# Mutating a nanobody against a Streptomycetaceae carrier domain

The target was a carrier domain-containing protein from Streptomycetaceae, possibly just one domain of it: MPVTAYPGLVAFIADKAEIPIEEVDPERTLEDLSLDSLTLIEIALYIQRAYGIEVPEGDLVLGQKLSEWAAYLDERSGR

The starting nanobody, numbered sequentially along its chain: QVQLVESGGGLVQAGGSLRLSCAASGFTISNSDSHWYRQAPGKEREWVAAIFGSRGSTHYADSVKGRFTISRDNAKNTVYLQMNSLKPEDTAVYYCNVDKELGPGEYESYWGQGTQVTVSS

Modelled complex:
């Protein structure tokens, strides 16, 4: 359940994509949701302020599945 | 100085309703992202609901969807959480959180002190 461990982040992504939160599928990418690199930066900043996790440039990219984002966060959060 | 003050918590029987308020001072909450979180004893803090940006689009955790409503009154600089059909598992301290944009890519997160909600069976 990696993506569901970050419901605030999922809600933020859903808001940026203008879709229901239920349609944020872990097997999809930001690219699949038609989000761009500016939004990637906004998401990285959200992660920093919501979870205290710094996301260096290039560690997360538009083409990664959302489940991979959650795994990245799990590794760095110690949750 | 920036301050967020929650109110409206209390003791209520299951099936009842409460409305929480989060009054902001020292900055304007319009266009900000606002959240409600809750924390039950011995559990991690749980995200409950958010109202994002100037559009005021709203999102909810599955556990509260259909029962809780987040809203914002910009004239009163206040965020609300209307809680209906309350259950004992909703018992928690509820926290208001607002992200204030200080500039491009720069944010500051503010938290209230929390308000206790206790739902008895």
């Amino acid at each position: 359940m990696p993506v569901t461990a970050y419901p605030g982040l999922v809600a933020f992504i859903a808001d940026k994509a203008e879709i229901p939160i239920e349609e944020v599928d872990p097997e999809r990418t930001l690219e699949d949701l038609s989000l761009d690199s500016l939004t990637l930066i906004e998401i990285a900043l959200y992660i920093q302020r919501a979870y205290g996790i710094e996301v260096p440039e290039g560690d997360l990219v538009l083409g990664q599945k959302l489940s991979e984002w959650a795994a990245y966060l799990d590794e760095r959060s110690g949750r | 100085q920036v301050q967020l003050v929650e109110s409206g918590g209390g003791l209520v029987q299951a099936g009842g309703s409460l409305r929480l308020s989060c009054a902001a001072s020292g900055f304007t909450i319009s266009n900000s992202d606002s959240h409600w979180y809750r924390q039950a004893p011995g559990k991690e803090r749980e995200w409950v609901a958010a109202i994002f940006g100037s559009r005021g689009s709203t999102h909810y955790a599955d556990s509260v969807k259909g029962r809780f409503t987040i809203s914002r009154d910009n004239a009163k600089n206040t965020v609300y959480l209307q809680m209906n059909s309350l259950k004992p598992e909703d018992t928690a301290v509820y926290y208001c959180n607002v992200d204030k944009e200080l500039g491009p890519g720069e944010y500051e997160s503010y938290w209230g002190q929390g308000t206790q909600v206790t739902v008895s069976s």

No experiment stands behind the structures or binding outcomes described here; all are computed predictions.

## 1. S57L+S109F

Upon mutation to S57L+S109F, the complex was predicted to form far less readily than with the starting nanobody, which remained the working design. The binder's Ser57, in CDR2, had hydrogen-bonded to the target's Asp15, and Ser109, in CDR3, had grazed the target's Arg49. Leucine has no hydroxyl to offer a carboxylate, and phenylalanine needs much more room than serine. The mutant could not be placed reliably on the target, so its new contacts were unknown.

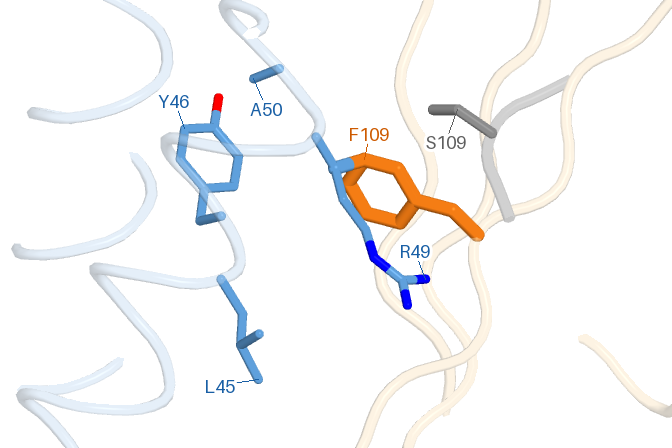
S109F near the target's Tyr46 and Arg49, with the old side chain in gray, the new one in orange and target residues in blue. Here and below, any dashes link polar atoms that lie close in one sampled model; a bond that most other predictions lack is treated as absent in the text.

## 2. H35M+S57Y

H35M+S57Y left the binder's predicted hold on the target much looser, and the mutant was dropped. His35, in CDR1, had hydrogen-bonded to the target's Tyr46, a role that methionine fills poorly. Tyrosine at 57 kept a hydroxyl but carried it much farther from the backbone, perhaps overshooting the target's Asp15. With no dependable model of the complex, neither explanation could be checked.

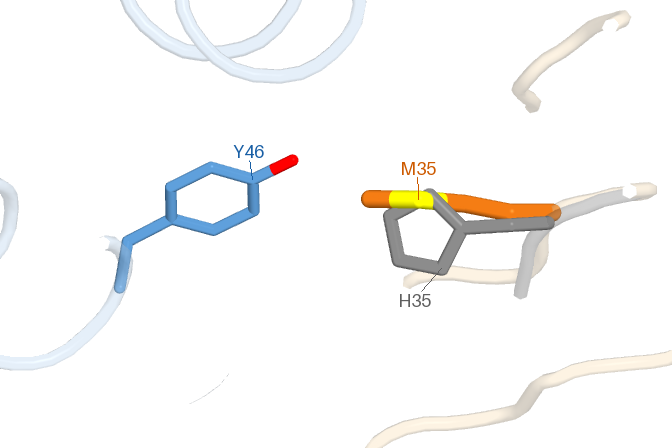
H35M beside the target's Tyr46.

## 3. F52N+D99Q

The F52N+D99Q mutant was expected to bind far less avidly than the working design. In CDR2, Phe52 had rested against Ala11, Phe12 and Asp15 on a target helix. In CDR3, Asp99 had lain against the target's Arg49 and formed a salt bridge with it. Asparagine gave up a broad nonpolar ring and glutamine gave up the negative charge. Either loss might explain why no convincing binding arrangement emerged.

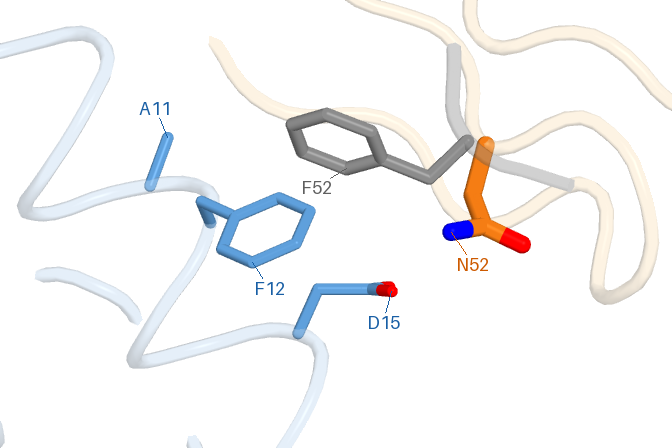
F52N, overlaid on the working design's pose, with the target's Ala11, Phe12 and Asp15.

## 4. S57N+S109N

The prediction was that S57N+S109N weakened binding, plainly though less severely than the preceding mutants. Asparagine is polar and fairly small, so in principle it could replace the binder's serines beside the target's Asp15 and Arg49. Its amide differs from a hydroxyl in reach and geometry, however, and the modelled complex was too uncertain to show either contact surviving. Both serines stayed.

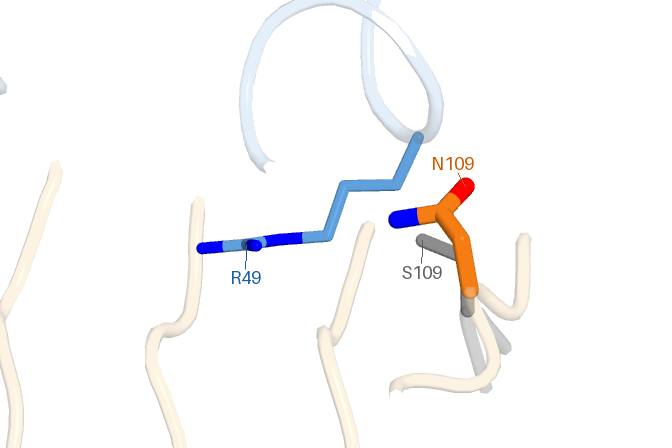
S109N next to the target's Arg49.

## 5. H35F+R55N

With H35F+R55N, the complex was computed to form much less readily, and the working design stood. Phenylalanine kept a ring at position 35 but lacked the nitrogens needed to hydrogen-bond with the target's Tyr46. Arg55, in CDR2, had formed salt bridges with the target's Asp15 and Glu18, which a short, neutral asparagine cannot do. The mutant found no trustworthy position on the target, and the two effects could not be separated.

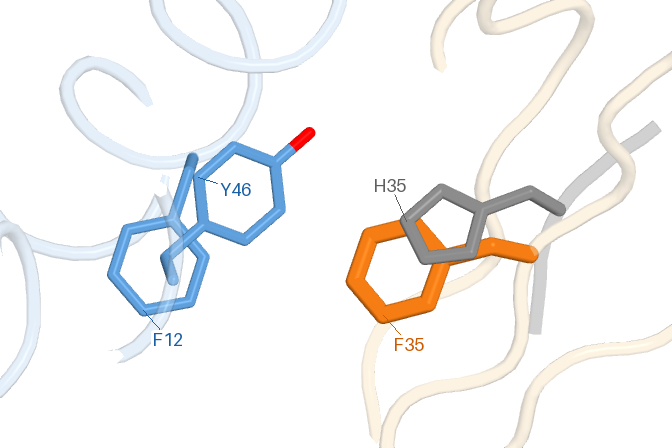
H35F with the target's Phe12 and Tyr46.

## 6. S57K+H59W

S57K+H59W tightened the predicted hold on the target, and this mutant became the working design. His59, in CDR2, had lain against the target's Ala11, Ala14 and Asp15 and hydrogen-bonded to Asp15. Trp59 kept all of this and also reached the target's Ile21. Tryptophan plausibly suited the site because it offers a larger nonpolar face while retaining a ring NH that can donate a hydrogen bond.

Lys57 lost the serine's hydrogen bond and only brushed Asp15, although its positive charge may have suited this acidic region. That bond was thus dispensable here, and its loss alone might not explain the earlier results with leucine, tyrosine and asparagine. Since both mutations arrived together, neither could be credited alone.

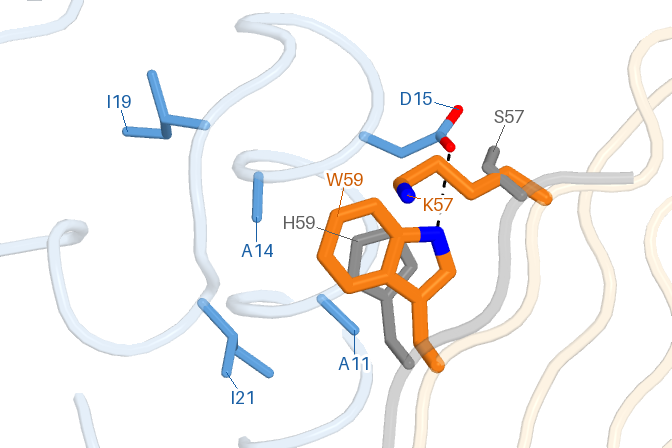
H59W and S57K with the target's Ala11, Ala14, Asp15, Ile19 and Ile21.

## 7. R55K+P104F

The R55K+P104F mutant was predicted to bind more avidly than the working design, and both mutations were carried forward. Arg55 had made salt bridges with the target's Asp15 and Glu18, along with a hydrogen bond to the Asp15 backbone. Lys55 kept the positive charge but only the bridge to Glu18, in a target loop. At position 104, in CDR3, neither proline nor phenylalanine touched the target steadily. The contacts did not explain the gain, though removing proline may have changed the shapes available to CDR3.

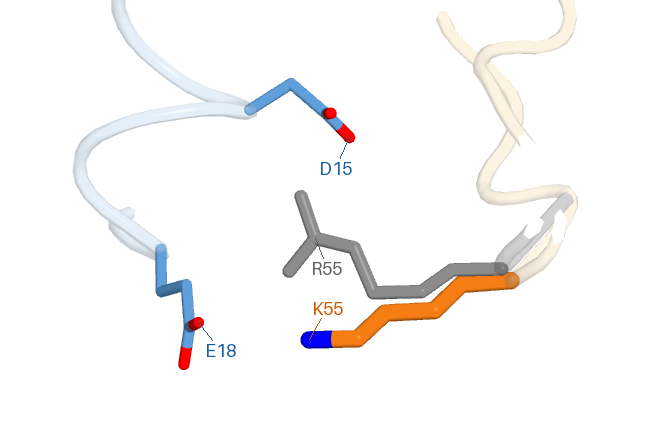
R55K with the target's Asp15 and Glu18.

## 8. F52Q+D99E

F52Q+D99E was predicted to weaken binding greatly and was not kept. Glutamine put a flexible polar chain where the binder's Phe52 had covered the target's Ala11 and Phe12. Glutamate preserved the charge that paired with the target's Arg49 but added a methylene group, which could spoil a close fit. No well-defined complex was obtained to show which mattered more.

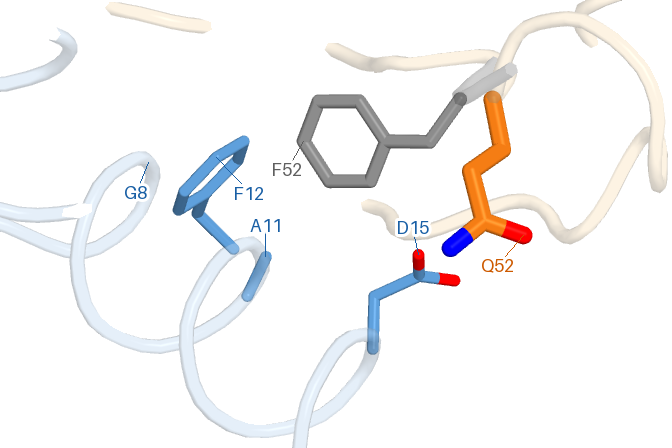
F52Q, overlaid on the working design's pose, with the target's Gly8, Ala11, Phe12 and Asp15.

## 9. D99E+S109Y

Upon mutation to D99E+S109Y, the complex was expected to form far less readily, so the working design was unchanged. Both CDR3 positions had faced the target's Arg49, Asp99 through a salt bridge and Ser109 through a light touch. A longer acid and a bulky ring may have crowded that arginine, although the mutant's placement was too doubtful to tell. Phe52 was intact this time, so keeping it was not enough to rescue a mutant containing Glu99.

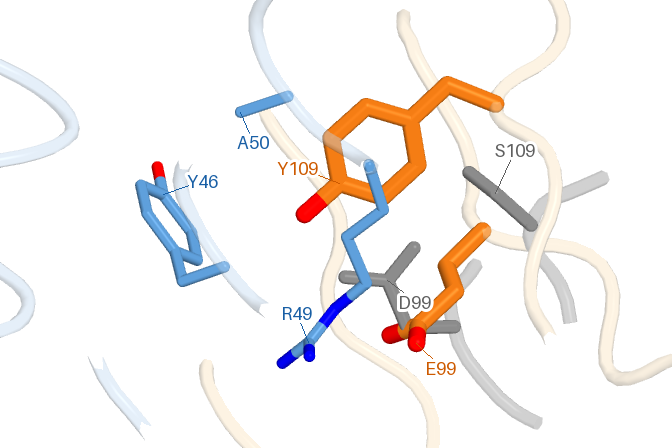
D99E and S109Y with the target's Tyr46, Arg49 and Ala50.

## 10. F52Y+K55Y

F52Y+K55Y left the modelled grip on the target much looser, and it was set aside. Tyrosine at 52 added only a hydroxyl, but that group could be hard to accommodate in a nonpolar contact with the target's Ala11 and Phe12. Tyrosine at 55 removed the charge that had paired with the target's Glu18. Both were plausible costs, with no reliable structure to distinguish them.

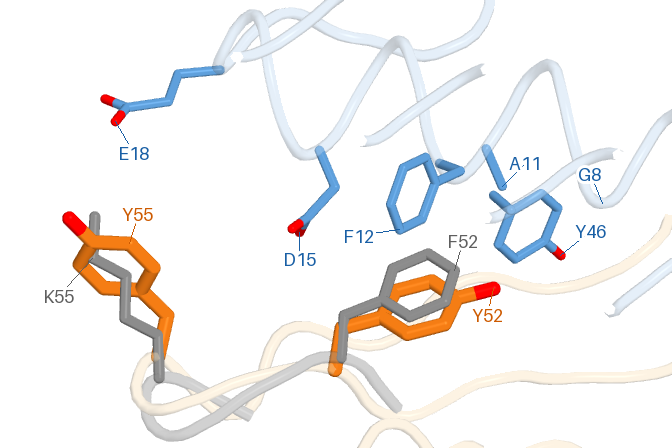
F52Y and K55Y, overlaid on the working design's pose, with target residues including Phe12, Asp15 and Glu18.

## 11. F52K+G105P

The F52K+G105P mutant was computed to bind far less avidly than the working design and was discarded. Lysine at 52 might have paired with the target's Asp15, but it could not reproduce a flat ring against Ala11 and Phe12. Gly105, in CDR3, had just skimmed the target's Leu45, and proline would sharply restrict the backbone there. How this mutant would sit on the target remained unresolved.

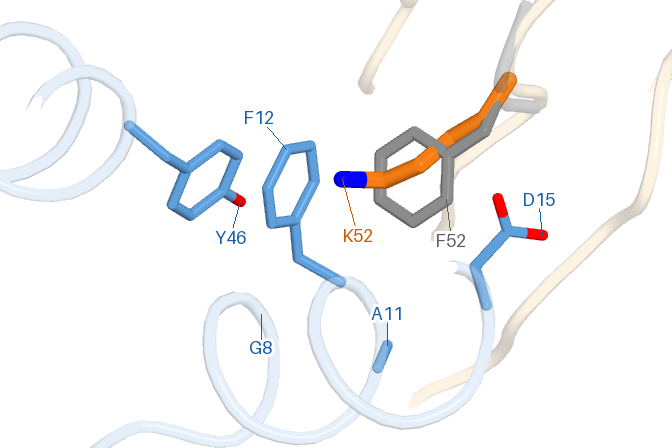
F52K, overlaid on the working design's pose, with target residues including Ala11, Phe12 and Asp15.

## 12. H35V+S109E

The forecast for H35V+S109E was much weaker binding, so His35 and Ser109 stayed. Valine, like methionine and phenylalanine before it, removed the polar ring that had bonded to the target's Tyr46. Glutamate at 109 might have attracted the target's Arg49, but it also added bulk and another negative charge near a residue already paired with the binder's Asp99. No credible complex emerged to support a new salt bridge.

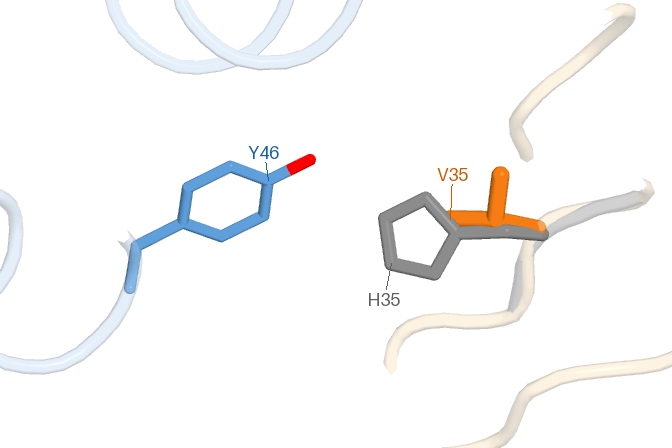
H35V, overlaid on the working design's pose, beside the target's Tyr46.

## 13. F52Y+D99T

With F52Y+D99T, the complex was predicted to form much less readily, and neither mutation was retained. Threonine, being uncharged, could not replace the salt bridge from the binder's Asp99 to the target's Arg49. Tyrosine again brought a hydroxyl toward the target's Ala11 and Phe12. The binding arrangement was uncertain, and because F52Y had both times accompanied the loss of a salt bridge, its own cost remained unknown.

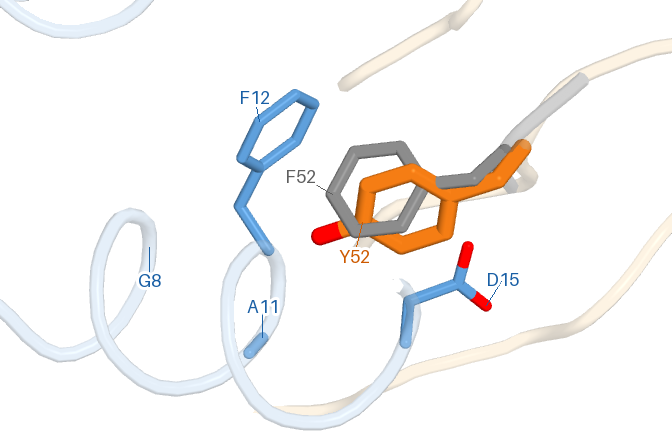
F52Y, overlaid on the working design's pose, with the target's Gly8, Ala11, Phe12 and Asp15.

## 14. K55R+D99E

K55R+D99E loosened the predicted hold considerably, and the working design stayed. Both mutations conserved the charges facing the target's Glu18 and Arg49, yet the mutant could not be positioned with any assurance. Arginine at 55 had been compatible with a well-defined complex in earlier designs, so suspicion fell mainly on Glu99. Together with the neutral replacements at 99, this suggested that the site needed both the charge and the short reach of aspartate.

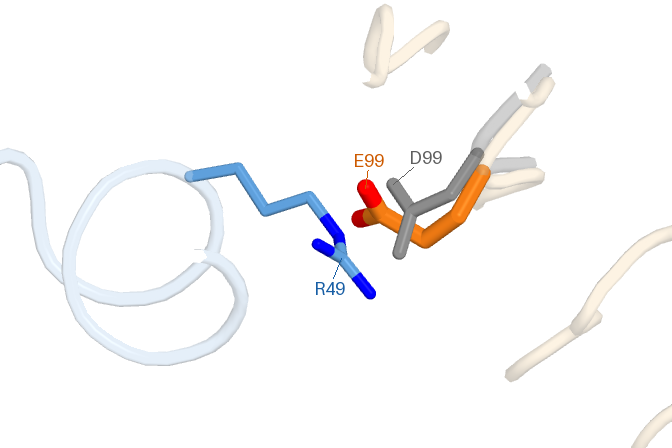
D99E beside the target's Arg49.

## 15. K57S+W59H

The K57S+W59H mutant was expected to bind less avidly than the working design, which kept Lys57 and Trp59. These mutations restored the original CDR2 pair. Ser57 regained its hydrogen bond to the target's Asp15, and His59 still touched Ala11 and bonded to Asp15, but contact with Ala14 and Ile21 disappeared. Elsewhere, the binder's His35 lost its bond to the target's Tyr46. The result supported the lysine and tryptophan as a pair and suggested that broader coverage of this patch outweighed the serine's hydrogen bond.

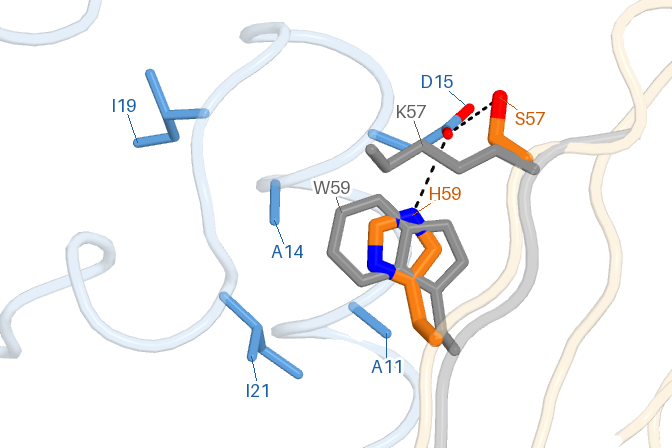
W59H and K57S with the target's Ala11, Ala14, Asp15, Ile19 and Ile21.

## 16. K100V+G105L

The prediction was that K100V+G105L strengthened binding greatly, and it became the working design. Where Gly105 had only skimmed the target's Leu45, Leu105 nestled against Leu38, Ile41 and Leu45, a hydrophobic helical patch well suited to a branched nonpolar side chain. Nearby, the binder's Phe104 gained contact with Leu38, and its Tyr107 with Leu45.

Position 100, also in CDR3, made no steady target contact as either lysine or valine. The new packing was the most evident explanation, but Val100 may have helped by shaping the loop. The His35 bond to the target's Tyr46 was lost despite the gain, so the earlier His35 mutants may have suffered from altered fit or from their partner mutations.

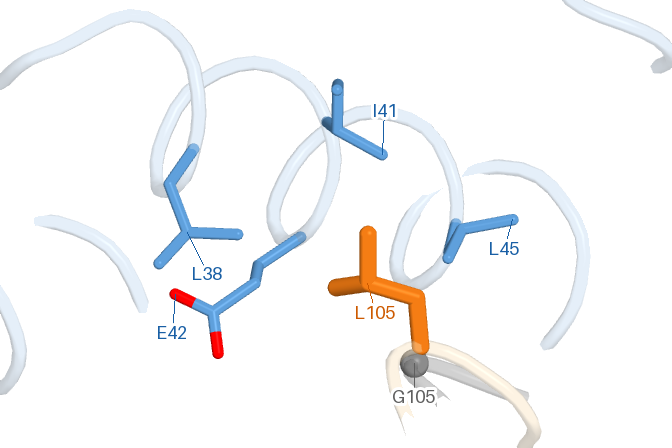
G105L with the target's Leu38, Ile41, Glu42 and Leu45.

## The resulting design

The best design overall carried R55K+S57K+H59W+K100V+P104F+G105L. It was predicted to bind far better than the starting nanobody, with a confidently modelled interface.

Its sequence was: QVQLVESGGGLVQAGGSLRLSCAASGFTISNSDSHWYRQAPGKEREWVAAIFGSKGKTWYADSVKGRFTISRDNAKNTVYLQMNSLKPEDTAVYYCNVDVELGFLEYESYWGQGTQVTVSS

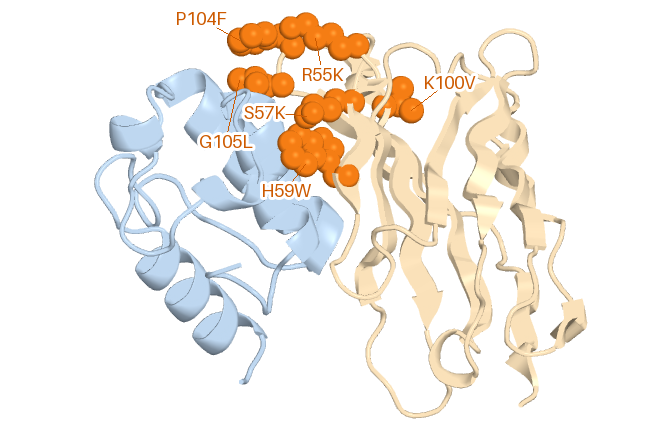
The whole final complex, with the target in pale blue, the binder in pale orange and side chains that differ from the start as orange spheres.

## What this target wants from a binder

The predictions favored nonpolar coverage of two target patches. On one, the binder's Phe52 and Trp59 together covered Ala11, Phe12, Ala14 and Ile21, with Trp59 also hydrogen-bonding to Asp15. On the other, the binder's Leu105, Phe104 and Tyr107 covered Leu38, Ile41 and Leu45.

They also favored complementary charges: a lysine at binder position 55 for the target's Glu18, and a short acid, Asp99, for Arg49, which Tyr107 and the small Ser109 also contacted. Lys57 and Val100 came with favorable mutants but had no clear direct role. The binder's framework, never mutated, contributed Trp47 against the target's Pro7, Gly8 and Ala11, a salt bridge from Glu44 to the target's Arg79, and a hydrogen bond from Arg45 to the backbone of the target's Ala50.

The predictions disfavored mutants that made Phe52 more polar, lengthened or neutralized Asp99, removed the charge at 55, enlarged Ser109 or replaced His35 with a nonpolar residue. Each of these changes came with a second mutation, so they are best treated as cautions rather than proven rules.